The binder covers a patch of a HIT domain-containing protein from Wickerhamomyces, made up of the target's N-terminal tail, the helix that follows it and several nearby loops. Aromatic side chains lie there among polar and charged ones.

Target sequence: MSFRYALENYIKNPSFEKEARVYEDDKFVVIKDGFPKATIHYLILPKDLKISKQNPLTVFKNKELREDTSKIISQIREKILKRLRDEFNIEEDEDFIQVGVHSVPSMNNLHVHLVTRDFNSERLKHKQHYNSFTTKFFVNFEDLPLRDGDERLDADTMEKVKKTSDQICVYCGKNYKNKFAELKKHLTQEFNDKYKNKKRKIEVIEID

The starting design is a 67-residue minibinder: QSKKSKRRKFILQIMLEILKALLKKKPSEEMDEMADAIENEDFDDMTDDDFEMFIRIFLHLVKEALQ

Every structure and binding outcome here is computed, not measured. Each trial makes its replacements in the current lead, the best binder so far, and is compared with it.

## Trial 1

Are alanine 37 to serine and histidine 60 to phenylalanine likely to reinforce the interaction with the target?

Result: Yes, likely reinforced, and both are carried forward. In helix 2, Ala37 only grazes the target's Met1, whereas serine hydrogen-bonds to its Ser2. In helix 3, Phe60 keeps histidine's contacts with the target's Ser15 and Phe16 and adds Asn13, although the binder's Glu64 loses its hydrogen bond to Ser15. Either the new hydroxyl or the more hydrophobic ring could explain the gain.

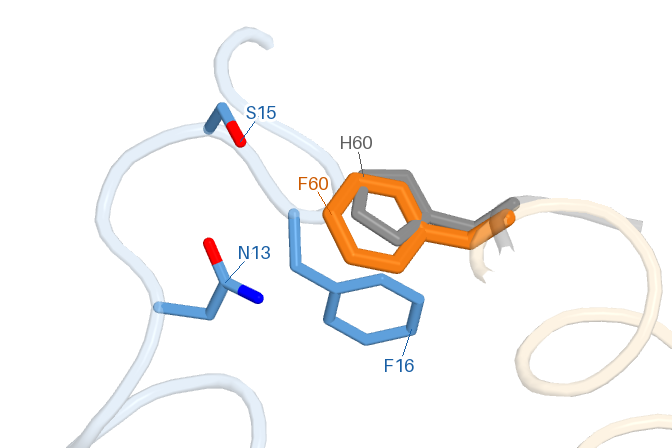
Histidine 60 to phenylalanine beside the target's Asn13, Ser15 and Phe16, with the old side chain gray, the new one orange and target residues blue. The close-ups each come from a single predicted structure, whose polar contacts are dashed; only those that persist from model to model count as bonds in the text.

## Trial 2

Which is predicted to bind more strongly, the current lead or a variant with glutamate 41 to phenylalanine and isoleucine 57 to leucine?

Result: The current lead, by a wide margin. In the binder's loop, phenylalanine still touches the target's Phe3 but loses glutamate's contact with Met1 and its hydrogen bond to the Ser2 backbone. In helix 3, Leu57 keeps the target's Asn9 and Phe16 but not Ala6. The binder's Phe43 also leaves Phe3, and its Met53 leaves the target's Tyr10 and Phe16. Either replacement could be behind this loosening.

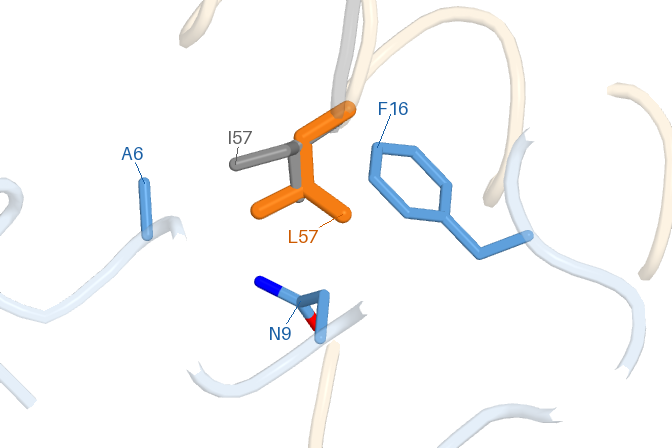
Isoleucine 57 to leucine, with the target's Ala6, Asn9 and Phe16.

## Trial 3

How does phenylalanine 54 to tryptophan affect predicted binding?

Result: The variant probably matches the current lead and is not kept. Both rings rest against the target's Phe3 from helix 3, while the binder's Glu41 loses its contact with that residue. The larger ring seems to fit without adding anything useful.

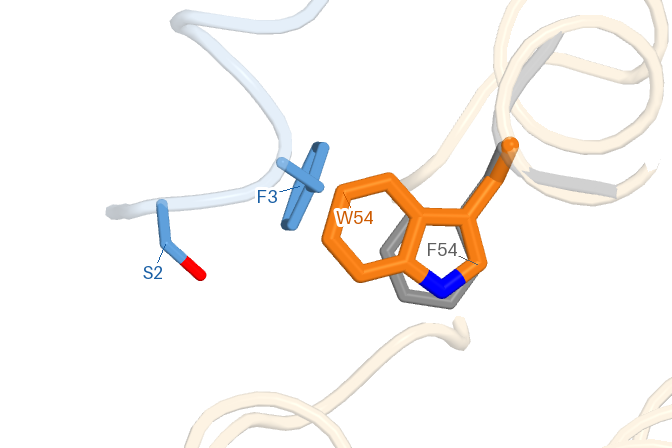
Phenylalanine 54 to tryptophan, with the target's Ser2 and Phe3.

## Trial 4

Is the isoleucine 57 to valine variant likely to gain or lose affinity?

Result: It is likely to gain affinity, and becomes the current lead. Valine gives up the target's Ala6 but stays against Asn9 and Phe16, and the binder's Met53 now reaches the target's Met107. Valine keeps isoleucine's branching near the backbone with one carbon fewer, which may let helix 3 settle more comfortably.

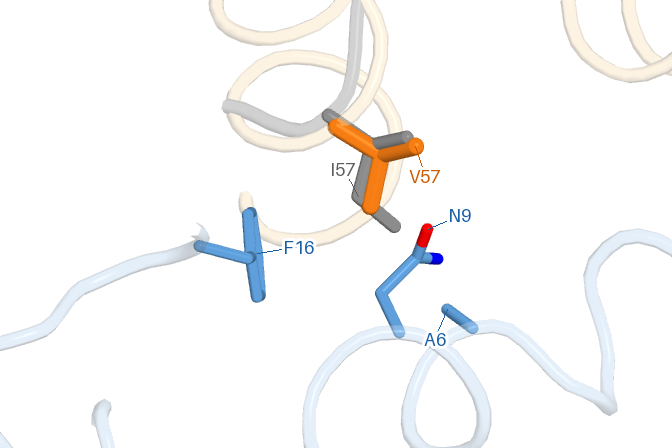
Isoleucine 57 to valine, with the target's Ala6, Asn9 and Phe16.

## Trial 5

Do glutamate 41 to aspartate and leucine 61 to tyrosine improve predicted binding?

Result: No, it stays about the same, and the pair is not kept. The shorter Asp41 retains the hydrogen bond to the target's Ser2 and contact with Phe3, but nestles less against Ser2. In helix 3, Leu61 has no lasting partner, whereas tyrosine lies against the target's Asn9 and hydrogen-bonds to Asn9 and Asn13. The effects may cancel, or both may be small.

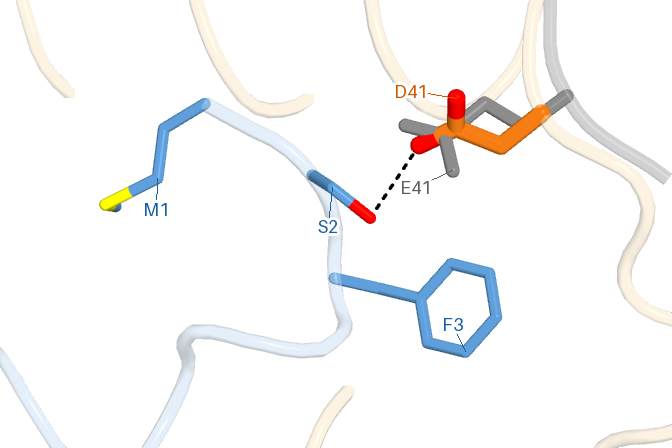
Glutamate 41 to aspartate, with the target's Met1, Ser2 and Phe3.

## Trial 6

Are methionine 46 to alanine and leucine 61 to tyrosine likely to reinforce the interaction?

Result: Yes, likely reinforced, and both enter the current lead. In the loop, alanine touches the target's Phe3 as methionine does, so a long side chain seems unnecessary. Tyr61 again hydrogen-bonds to the target's Asn9 and Asn13, whose amides suit a hydroxyl, while the binder's Arg56 loses its salt bridge to the target's Glu17. Tyrosine is a plausible contributor, but neither replacement is tested alone.

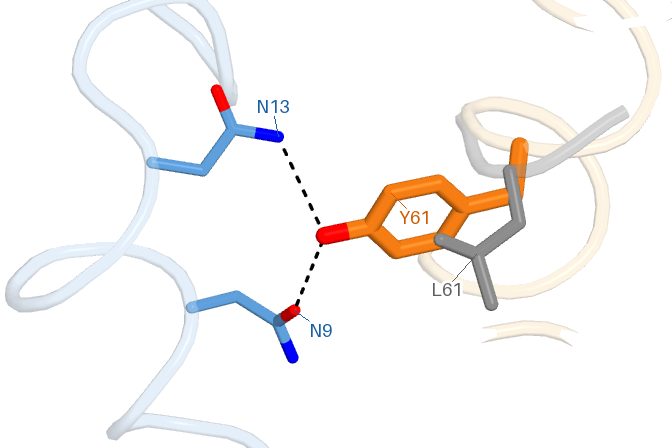
Leucine 61 to tyrosine, with the target's Asn9 and Asn13.

## Trial 7

How does a variant with valine 57 to leucine and tyrosine 61 to leucine rank against the current lead?

Result: The current lead is predicted to bind more strongly, and stays. Leu57 meets the target's Asn9 and Phe16 just as valine does, but Leu61 cannot make tyrosine's hydrogen bonds to Asn9 and Asn13. Their loss is the visible explanation, though leucine's shape at position 57 may also cost something.

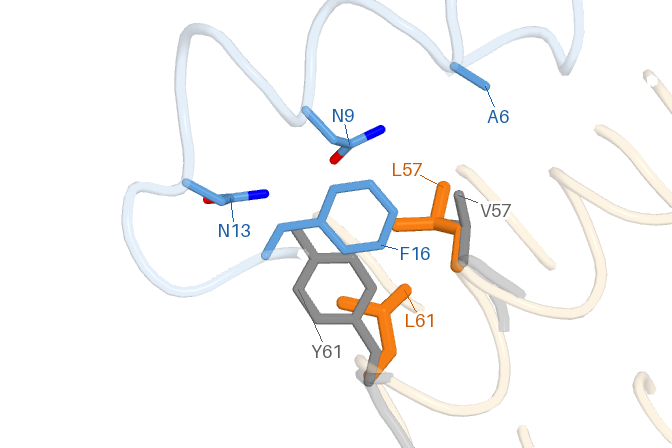
Valine 57 to leucine and tyrosine 61 to leucine, with the target's Ala6, Asn9, Asn13 and Phe16.

## Trial 8

What does aspartate 42 to asparagine do to predicted binding?

Result: The variant probably matches the current lead, which is retained. Either side chain only brushes the target's Phe3 from the loop, so the negative charge appears to matter little.

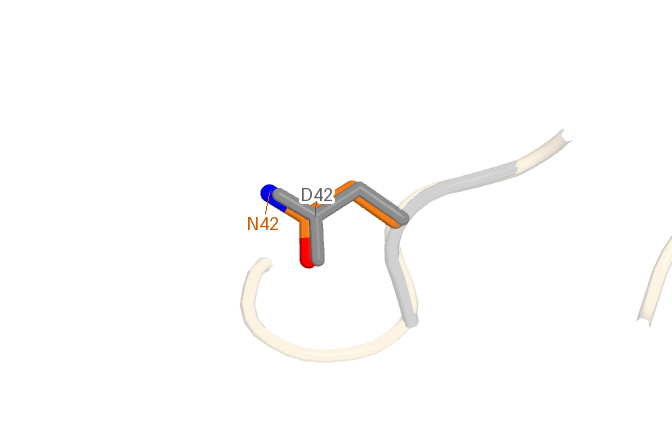
Aspartate 42 to asparagine, with no target residue close enough to be drawn.

## Trial 9

Is affinity likely to rise or fall with aspartate 36 to asparagine?

Result: Likely neither; affinity probably holds, and the replacement is dropped. This helix 2 position has no consistent contact with the target as either the acid or the amide.

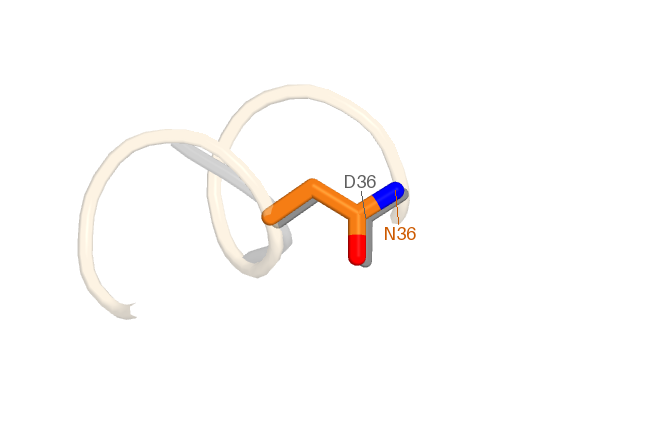
Aspartate 36 to asparagine, with no target residue near enough to show.

## Trial 10

Do aspartate 50 to threonine and phenylalanine 60 to histidine make the binder hold the target better?

Result: No, it is predicted to bind worse, and both are discarded. In helix 3, Thr50 keeps the target's Met107 and adds Phe3, but lacks aspartate's hydrogen bond to Ser106. His60 retains the target's Phe16 while losing Asn13 and Ser15. New salt bridges from the binder's Glu41 and Asp45 to the target's Arg4 apparently do not compensate.

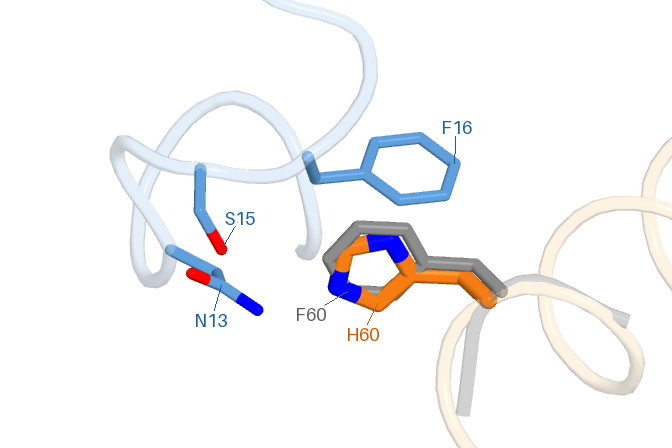
Phenylalanine 60 to histidine, with the target's Asn13, Ser15 and Phe16.

## Trial 11

Are aspartate 42 to asparagine and methionine 53 to leucine likely to reinforce the interaction?

Result: No, it is likely left as is, and neither is kept. Position 42 remains marginal. In helix 3, Met53 reaches the target's Tyr10, Phe16, Phe35 and Met107; leucine keeps Phe35 and trades the rest for Ala6 and Leu7. The binder's Arg56 regains its salt bridge to the target's Glu17. One set of hydrophobic contacts seems to substitute for another.

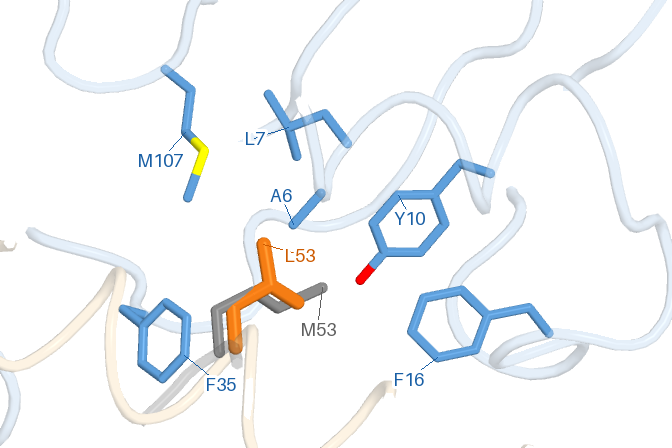
Methionine 53 to leucine, with the target's Ala6, Leu7, Tyr10, Phe16, Phe35 and Met107.

## Trial 12

Which is predicted to bind more strongly, the current lead or a variant with methionine 53 to leucine alone?

Result: Neither; they look equivalent, so methionine stays. Leucine again meets the target's Ala6, Leu7 and Phe35. The binder's Arg56 gains the salt bridge to the target's Glu17 but loses a hydrogen bond to the Gly34 backbone. In isolation, then, this hydrophobic exchange appears neutral.

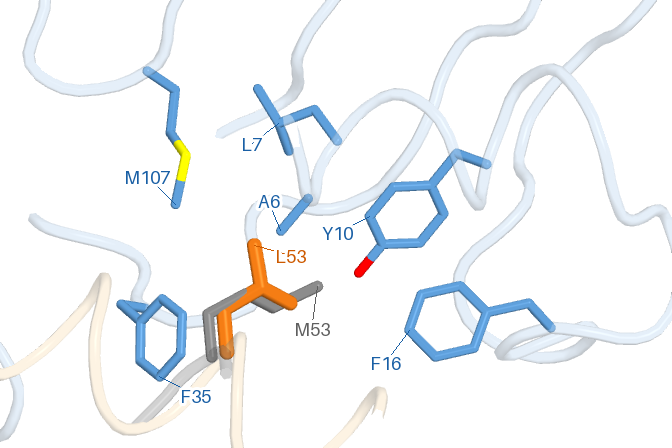
Methionine 53 to leucine amid the target's Ala6, Leu7, Tyr10, Phe16, Phe35 and Met107.

## Trial 13

How do lysine 26 to glycine and methionine 53 to leucine affect predicted binding?

Result: The variant probably matches the current lead and is set aside. Loop position 26 makes no sustained contact with either residue. Leu53 repeats its contacts with the target's Ala6, Leu7 and Phe35, and the salt bridge from the binder's Arg56 to the target's Glu17 reappears. Glycine seems to add nothing.

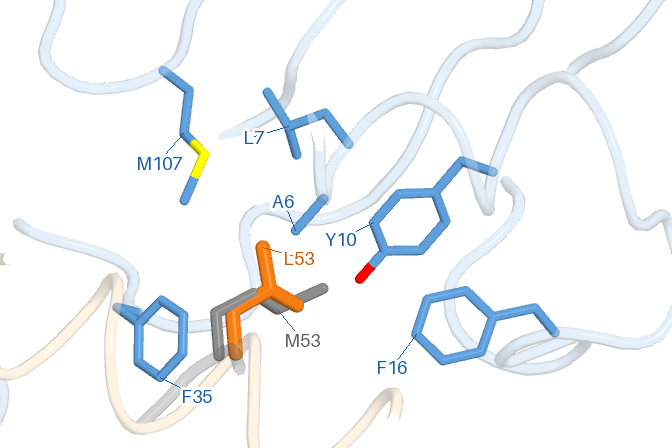
Methionine 53 to leucine, shown with the target's Ala6, Leu7, Tyr10, Phe16, Phe35 and Met107.

## Trial 14

Is the arginine 56 to alanine variant likely to gain or lose affinity?

Result: It is likely to lose affinity, so arginine stays. From helix 3, Arg56 lies along the target's Phe35 and hydrogen-bonds to the Gly34 backbone, despite the nearby positive charge of the target's Arg123. Alanine reaches none of them. Arginine's contacts seem to outweigh any repulsion, and a new contact between the binder's Met53 and the target's Ala6 does not make up the difference.

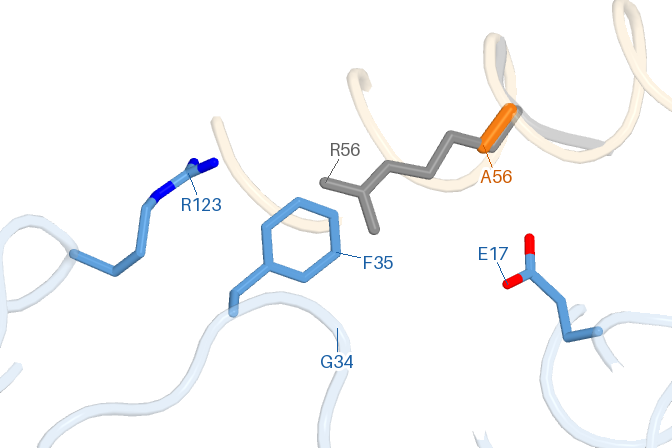
Arginine 56 to alanine, with the target's Glu17, Gly34, Phe35 and Arg123.

## Trial 15

Do aspartate 50 to leucine and phenylalanine 60 to methionine improve predicted binding?

Result: No, it falls sharply, and neither is kept. Leu50 loses the hydrogen bond to the target's Ser106 and the contact with Met107, only skimming Arg4. Met60 keeps the target's Phe16 but exchanges Asn13 and Ser15 for Asn9. The binder shifts on the target: its Val57 now meets the target's Phe3, and its Glu41 lets go of Ser2 and Phe3. Losing the carboxylate, the ring or both may unseat helix 3.

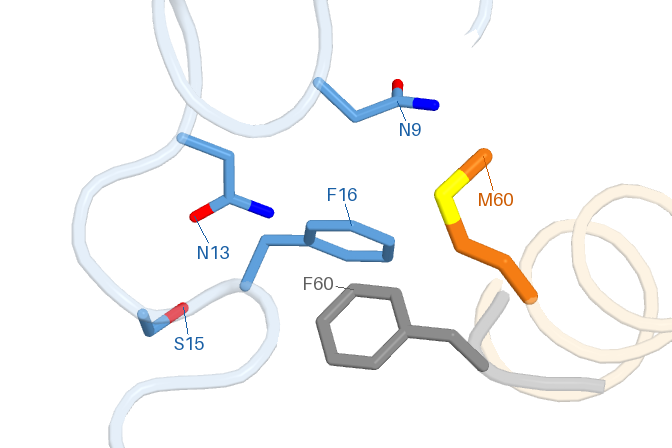
Phenylalanine 60 to methionine, with the target's Asn9, Asn13, Ser15 and Phe16.

## Trial 16

Are glutamate 33 to glutamine and glutamate 41 to lysine likely to reinforce the interaction?

Result: No, it is likely undermined, and the current lead stands. In helix 2, Gln33 touches the target's Met1 as glutamate does. Lys41, however, loses glutamate's close fit and hydrogen bonds with the target's Ser2 and the Phe3 backbone, even as the binder's Asp42 and Asp50 gain contact with Phe3. Lysine's charged amine cannot accept hydrogen bonds, making it the likelier cause, though it is not tested alone.

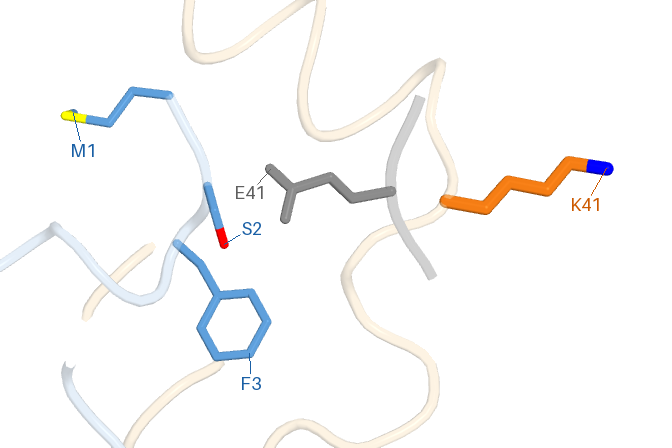
Glutamate 41 to lysine, with the target's Met1, Ser2 and Phe3.

## Trial 17

How does a variant with aspartate 32 to serine and threonine 47 to serine rank against the current lead?

Result: They look equivalent in predicted binding, and the current lead is kept. Position 32 in helix 2 has no regular partner either way. In the loop, serine loses only threonine's faint contact with the target's Ser106.

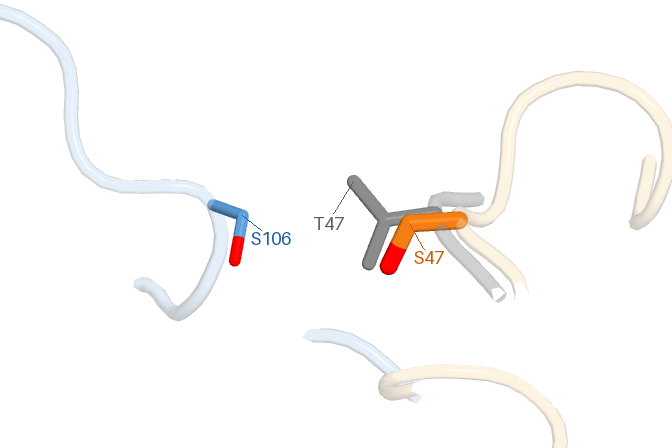
Threonine 47 to serine, with the target's Ser106.

## What this target wants from a binder

The best design overall comes from trial 6 and carries Ser37, Ala46, Val57, Phe60 and Tyr61. It is predicted to bind far better than the starting design, with a confidently modelled interface.

Final sequence: QSKKSKRRKFILQIMLEILKALLKKKPSEEMDEMADSIENEDFDDATDDDFEMFIRVFLFYVKEALQ

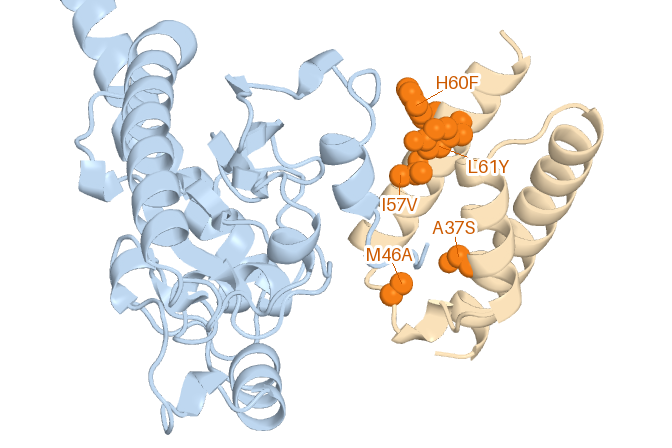
The final complex, with the target pale blue, the binder pale orange and side chains that differ from the start as orange spheres.

At the target's N-terminal tail, the predictions favor hydrogen-bonding groups at binder positions 37 and 41, with an acid at 41. The binder's Phe43, Ala46 and Phe54 gather around the target's Phe3, and a larger ring at 54 brings no predicted gain.

Along helix 3, they favor methionine or leucine at 53, compact valine at 57, phenylalanine at 60 against the target's Phe16, and tyrosine at 61 facing its Asn9 and Asn13. They also favor keeping the binder's Asp50 by the target's Ser106, and its Arg56 by the target's Gly34 and Phe35. The binder's Asp49 and Glu52 form modelled salt bridges with the target's Arg123, and Asp49 also with Lys37, but neither is varied.

The predictions disfavor alanine at 56. They also disfavor variants with phenylalanine or lysine at 41, threonine or leucine at 50, leucine at 57 or 61, and histidine or methionine at 60, although these come in pairs, leaving each one's share uncertain. The replacements tried at peripheral binder positions 26, 32, 36, 42 and 47 make little predicted difference.